Design review of a nanobody against Entamoeba histolytica calmodulin

A phenylalanine near the end of the target's first helix stands out in this site on calmodulin from Entamoeba histolytica. Around it lies a mostly helical surface of methionines, leucines and valines, along with a second phenylalanine and several glutamates.

Target sequence: MTEEELRQVFDIFAFEGTDYITTVSLKRVMTTLGEKLTNEEINAMIKEADTDKDGKISFEEFKRVVTSE

Starting nanobody: EVQLVESGGGLVQTGGSLRLSCTASGSLFRFNPMGWYRQVPGTQYELVAGIPFLDFKKYEDSVKGRFTISRDNAKNTLYLQMNSLKPEDTGMYYCAGTDVRTPETSWGQGTQVTVSS

The structures, and whether each change helped or hurt binding, were computed and never checked by experiment. Residues are numbered sequentially along each chain, without an antibody numbering scheme. Each round mutated the parent sequence, meaning the best design up to that point.

Round 1. F31→L + F53→Y + D99→S + V100→A involved all three CDRs. F31 had rested on target M1, V9, F62 and V66, F53 on target F13, L26, M30 and M45, and V100 on target F13, while D99 had no stable contact. The variant scored far below the starting design and was dropped. It could not be placed reliably on the target. Shrinking two hydrophobic side chains and adding a hydroxyl to a third may have undermined the core.

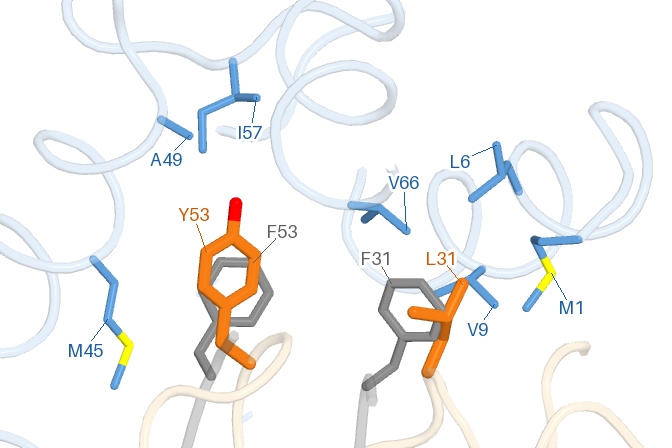
F53→Y and F31→L near target V9, M45 and V66, with old side chains in gray, new ones in orange and target residues in blue. Dashes in these pictures mark polar contacts in a single prediction; the discussion ignores those that don't recur across predictions.

Round 2. F31→Y added a hydroxyl to the CDR1 ring that lay against target M1, V9, F62 and V66. This was predicted to improve binding, and the variant became the parent sequence. Y31 kept those partners and added target F13, while binder F29, L54 and R101 picked up target M1, V65 and V9, respectively. The hydroxyl showed no hydrogen bond to the target, so the gain may have come from better seating of the loops.

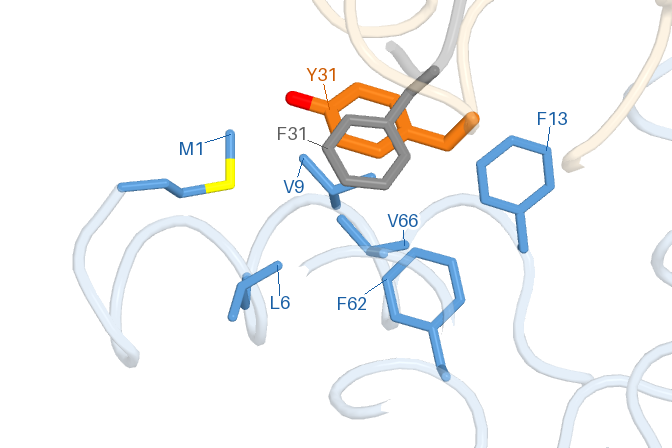
F31→Y among target M1, V9, F13, F62 and V66.

Round 3. Before R30→Y + L54→I, R30 hydrogen-bonded to target S68 and the V65 backbone and touched E69, and L54 leaned on target V65. The pair scored below the parent sequence. Y30 touched only target V66, I54 met target F62 and V65, and Y31 lost target F13. The new packing probably did not repay the lost hydrogen bonds.

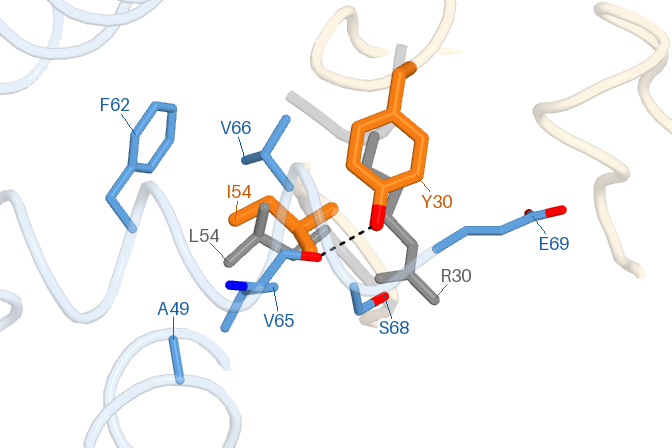
R30→Y and L54→I beside target F62, V65, V66, S68 and E69.

Round 4. P52→R + D55→S + K58→R + P103→R made the binder more positive. P52 had contacted target L37 and M45, D55 had grazed target E48, and P103 had touched target L33. K58 had held the target's K36 backbone by a hydrogen bond, L37 by packing and E41 by a salt bridge. The set was predicted to impair binding. R52 paired with target E35 but gave up the proline's hydrophobic contacts, and R58 kept the salt bridge without the hydrogen bond. Either loss could have outweighed the added charge pair.

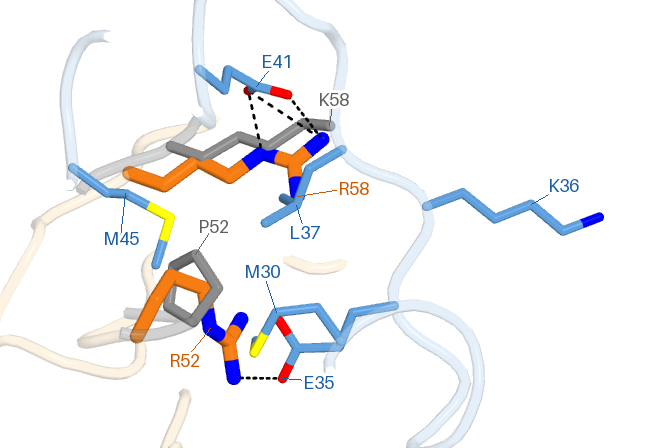
K58→R and P52→R with target E35, K36, L37, E41 and M45.

Round 5. F29→Y + L54→R + F56→V + K58→R altered the F29 contact with target M1, the L54 contact with target V65 and the K58 links just described. It also removed the F56 ring from target E41, A44, M45 and E48. The result scored far below the parent sequence. No dependable model of the complex emerged, though a charge at 54 and a smaller side chain at 56 were plausible causes.

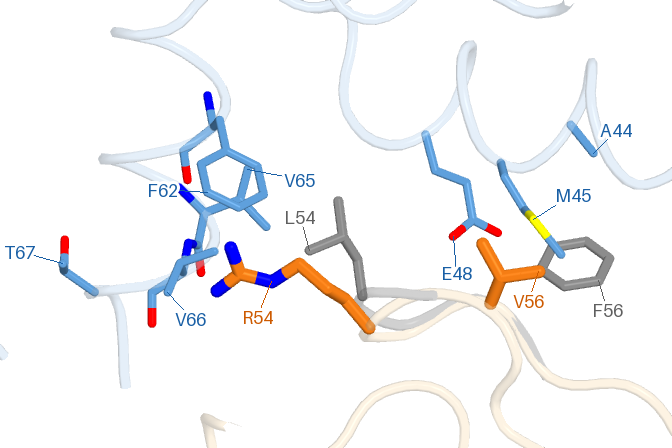
L54→R and F56→V, overlaid on the parent's pose, near target A44, M45, E48, F62 and V65.

Round 6. In S27→R + D55→R + P103→K + T105→S, the old residues offered little contact: D55 brushed target E48, P103 touched target L33, and the other two had no lasting partner. The variant scored above the parent sequence and replaced it. R55 lay along target V65 and hydrogen-bonded to S68, K103 covered target T32 and L33, and L54 gained target F62. R27 only skimmed target M1, and S105 remained without a partner. The added contacts and positive charge probably suited this acidic target, but no single mutation could be credited.

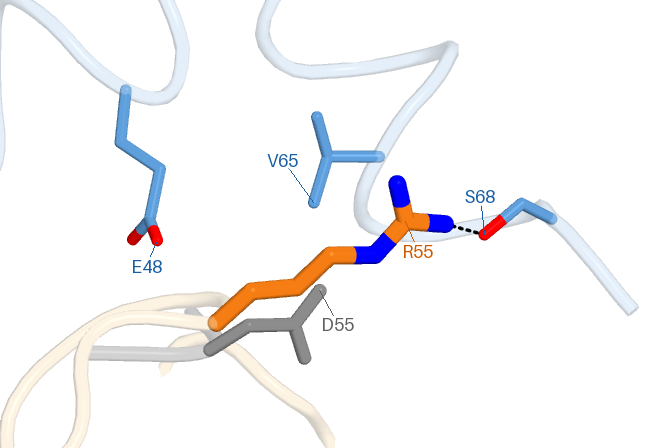
D55→R with target E48, V65 and S68.

Round 7. F56→Y + K58→Y changed two neighbors of target E41. F56 also covered target A44 and M45 and bonded through its backbone to E48, while K58 also engaged target K36 and L37. Together the mutations were predicted to impair binding. Y56 retained the ring's packing, but Y58 merely touched target E41. Losing the lysine's salt bridge and hydrogen bond was the likelier cost.

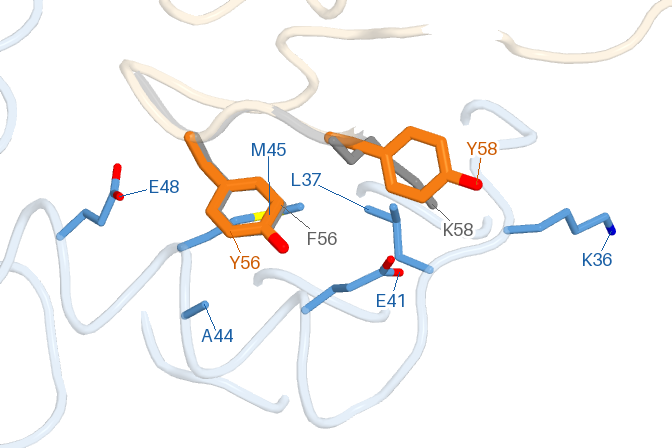
F56→Y and K58→Y near target K36, L37, E41, A44 and M45.

Round 8. Y31→I + P52→F + R101→W + K103→M replaced the tyrosine among the target's phenylalanines and valines, the proline on target L37 and M45, the arginine on target V9 and the lysine on target T32 and L33. This design scored far below the parent sequence. I31 reached neither target F13 nor F62, and M103 lost target T32, although F52 added target E35 and W101 added target Q8. Bulk elsewhere apparently could not stand in for a ring at 31, and may itself have disturbed the fit.

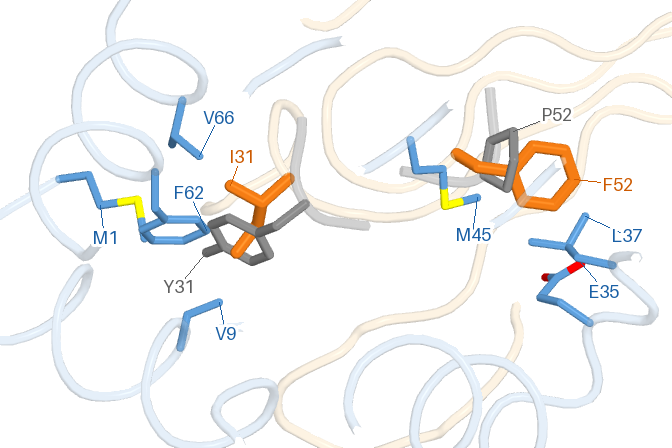
Y31→I and P52→F with target V9, E35, L37, M45 and F62.

Round 9. R30→H + P33→R + F56→W + R101→L came next. R30 had touched target V65, P33 target L33 and E35, F56 the target helix around A44, and R101 target V9. The combination was predicted to impair binding severely. R33 formed a salt bridge with target E35, W56 kept the old contacts and L101 spread over target Q8, V9 and I12. However, P52 and K58 both lost target L37, and K58 lost its bond to target K36. The larger residues at 33 and 56 may have crowded that loop.

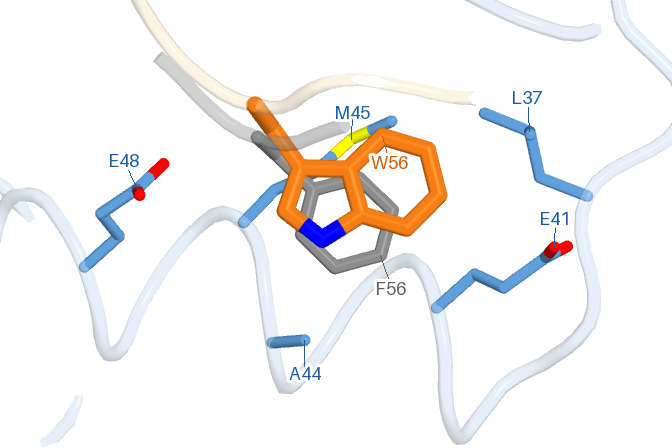
F56→W against target L37, E41, A44, M45 and E48.

Round 10. F29→L + Y31→F + R55→G + R101→L restored the original ring at 31 and changed the residues on target M1 (F29), V65 and S68 (R55), and V9 (R101). It scored below the parent sequence. F31 kept all the tyrosine's partners and L101 added target I12, but L29 hardly reached target M1 and G55 lost the arginine's packing and hydrogen bond. Those losses seemed the simplest explanation.

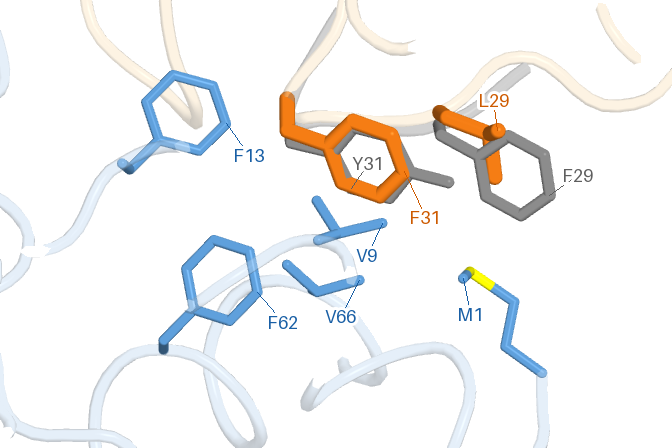
Y31→F and F29→L among target M1, V9, F13, F62 and V66.

Round 11. M34→L + R101→L changed a methionine with no regular target contact and the arginine resting on target V9. Binding was predicted to improve, and both mutations entered the parent sequence. L101 lay against target V9 and I12, a nonpolar patch that plausibly suited leucine better than arginine. L34 still had no regular partner, though an effect on the nanobody's own packing could not be excluded.

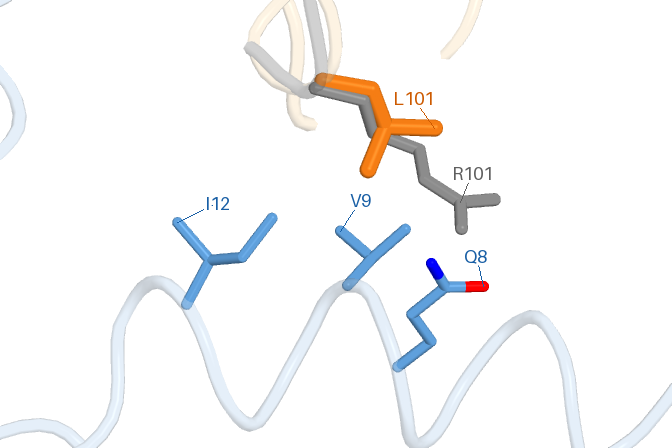
R101→L beside target Q8, V9 and I12.

Round 12. P52→V + L54→Y replaced the proline on target L37 and M45 and the leucine on target F62 and V65. The pair scored far below the parent sequence. V52 traded target L37 for E35, and Y54 kept only target V65. Y31 also lost target F13, and R55 its bond to target S68, suggesting that a reshaped CDR2 had unsettled its neighbors.

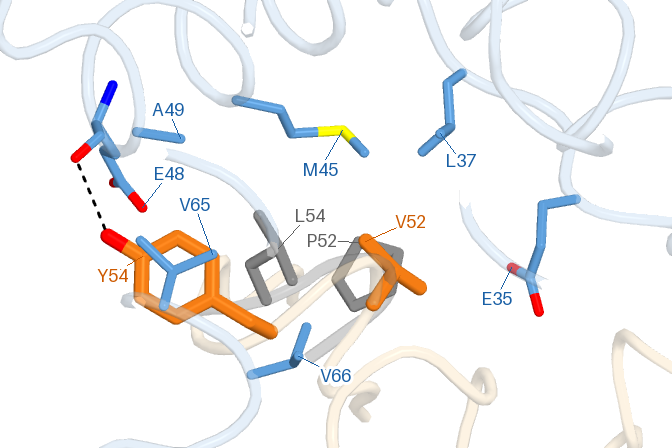
L54→Y and P52→V near target E35, L37, M45 and V65.

Round 13. Y31→L alone removed the ring that touched target M1, V9, F13, F62 and V66. The mutation was predicted to impair binding. Leucine held all those partners except F13, and the contacts of nearby CDR1 residues rearranged. Hydrophobicity was apparently not enough here without the reach of an aromatic ring.

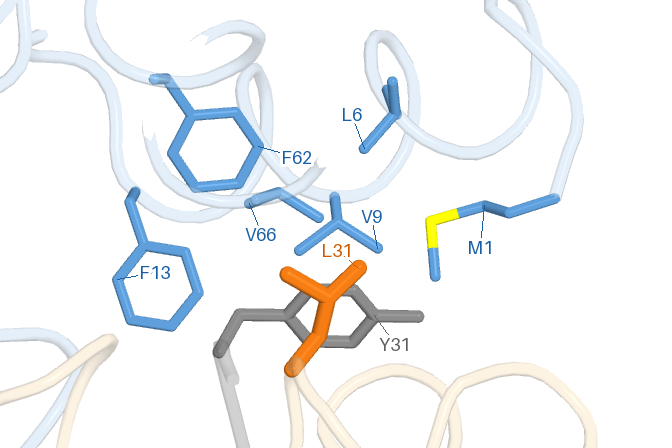
Y31→L among target M1, V9, F13, F62 and V66.

Round 14. L54→R put a charge where leucine had met target F62 and V65. On its own, it scored far below the parent sequence. R54 kept both contacts, added target A49 and formed a salt bridge with target E48, but it also approached target R64, and Y31 lost target F13. Repulsion and the cost of placing a charge in nonpolar surroundings probably exceeded the value of the salt bridge.

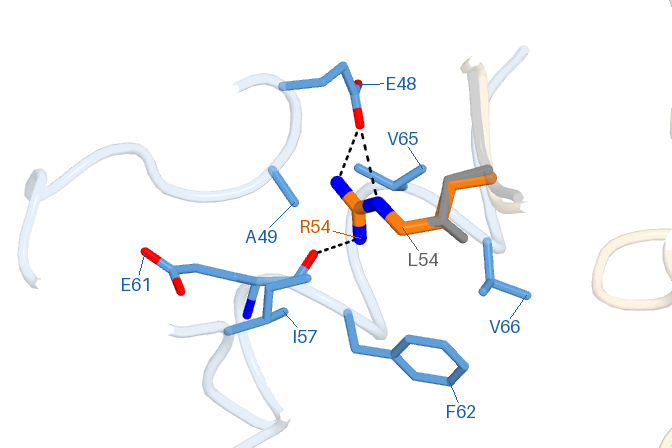
L54→R with target E48, A49, F62 and V65.

Round 15. Y31→R + F53→A + L54→F + R55→M removed both rings that touched target F13 and F62, along with the leucine and arginine that shared target V65. The set was predicted to impair binding greatly. The nanobody shifted on the target, leaving R31 without a stable partner, A53 with only target M30 and M55 with only target V65. F54 reached target F13, I21 and F62, but one new ring seemingly could not replace the two removed.

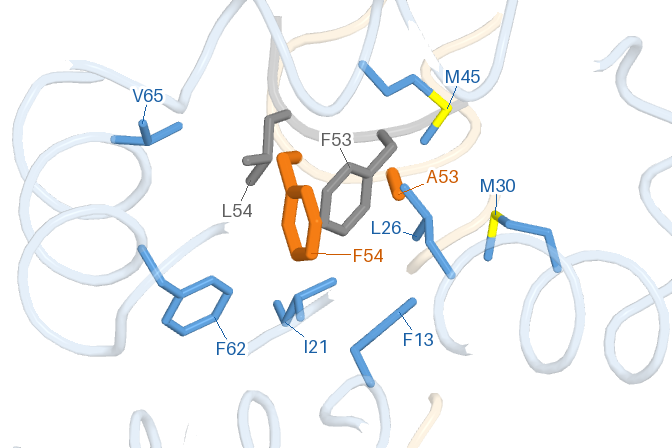
F53→A and L54→F among target F13, I21, L26, M30, M45 and F62.

Round 16. R30→H shortened a side chain that lay on target V65 and formed a salt bridge with E69. The variant scored below the parent sequence. H30 made only glancing contact with target V66, presumably lacking both the length and the charge to pair with the glutamate.

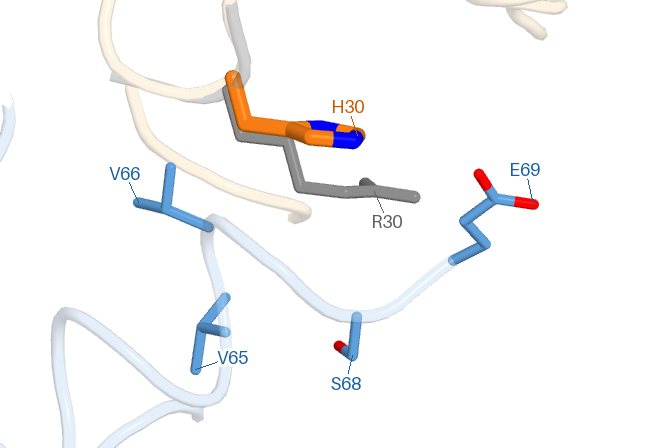
R30→H near target V65, V66, S68 and E69.

Round 17. F56→Y added a hydroxyl to the ring on target E41, A44 and M45. It scored about level with the parent sequence and was not adopted. Y56 preserved that packing and the backbone bond to target E48, so the hydroxyl appeared to be tolerated. This pointed toward K58→Y as the harmful mutation in round 7.

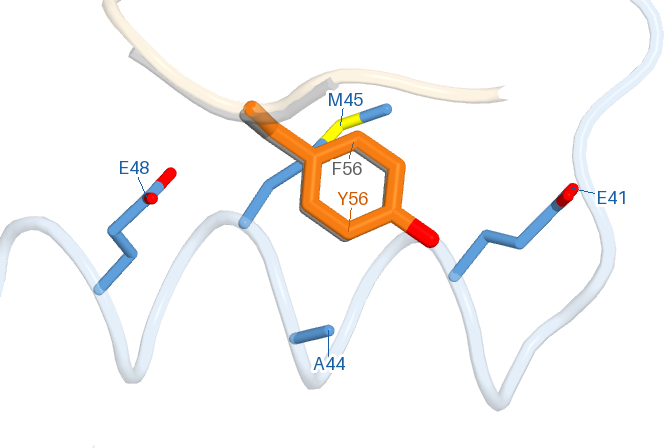
F56→Y against target E41, A44, M45 and E48.

Round 18. F29→Y made the same substitution on the ring touching target M1. Predicted binding was essentially unchanged, and the parent sequence was retained. Y29 kept that contact, and its hydroxyl probably faced solvent.

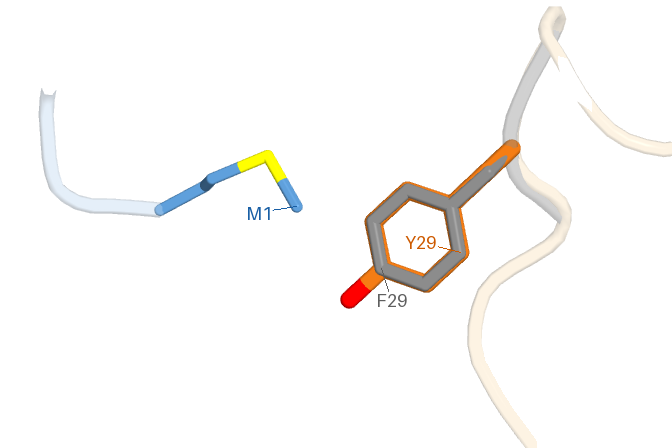
F29→Y beside target M1.

The best design was the one from round 11, which scored far above the start and carried S27→R + F31→Y + M34→L + D55→R + R101→L + P103→K + T105→S.

Final sequence: EVQLVESGGGLVQTGGSLRLSCTASGRLFRYNPLGWYRQVPGTQYELVAGIPFLRFKKYEDSVKGRFTISRDNAKNTLYLQMNSLKPEDTGMYYCAGTDVLTKESSWGQGTQVTVSS

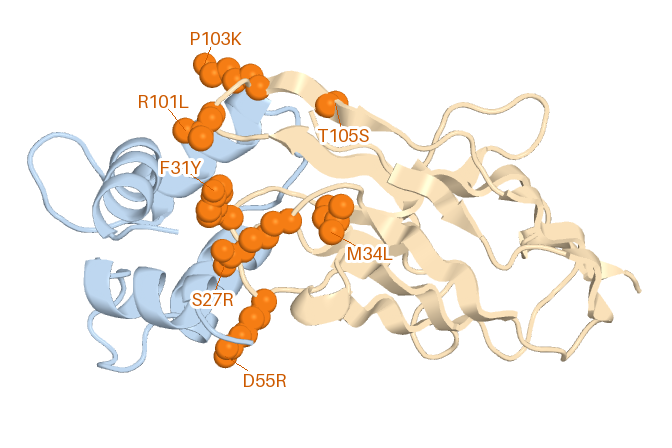
The final complex, with the target in pale blue, the binder in pale orange and side chains that differ from the start as orange spheres.

The predictions favored a hydrophobic center in which binder Y31 and F53 both met target F13 and F62, supported by P52 and L54. The evidence was most direct for tyrosine at 31 and leucine at 54, since positions 52 and 53 were changed only alongside others. Phenylalanine or tyrosine served about equally at binder positions 29 and 56. Leucine at 101 appeared to suit target V9 and I12, though its gain came together with M34→L.

At the edges, the predictions favored long, basic binder side chains with specific partners: R30 with target E69, R55 with target S68, K58 with target E41 and the K36 backbone, and K103 along target T32 and L33. They argued against a nonaromatic residue at 31, arginine at 54, histidine at 30 and, less directly, replacing K58. New salt bridges did not rescue designs that gave up hydrophobic packing.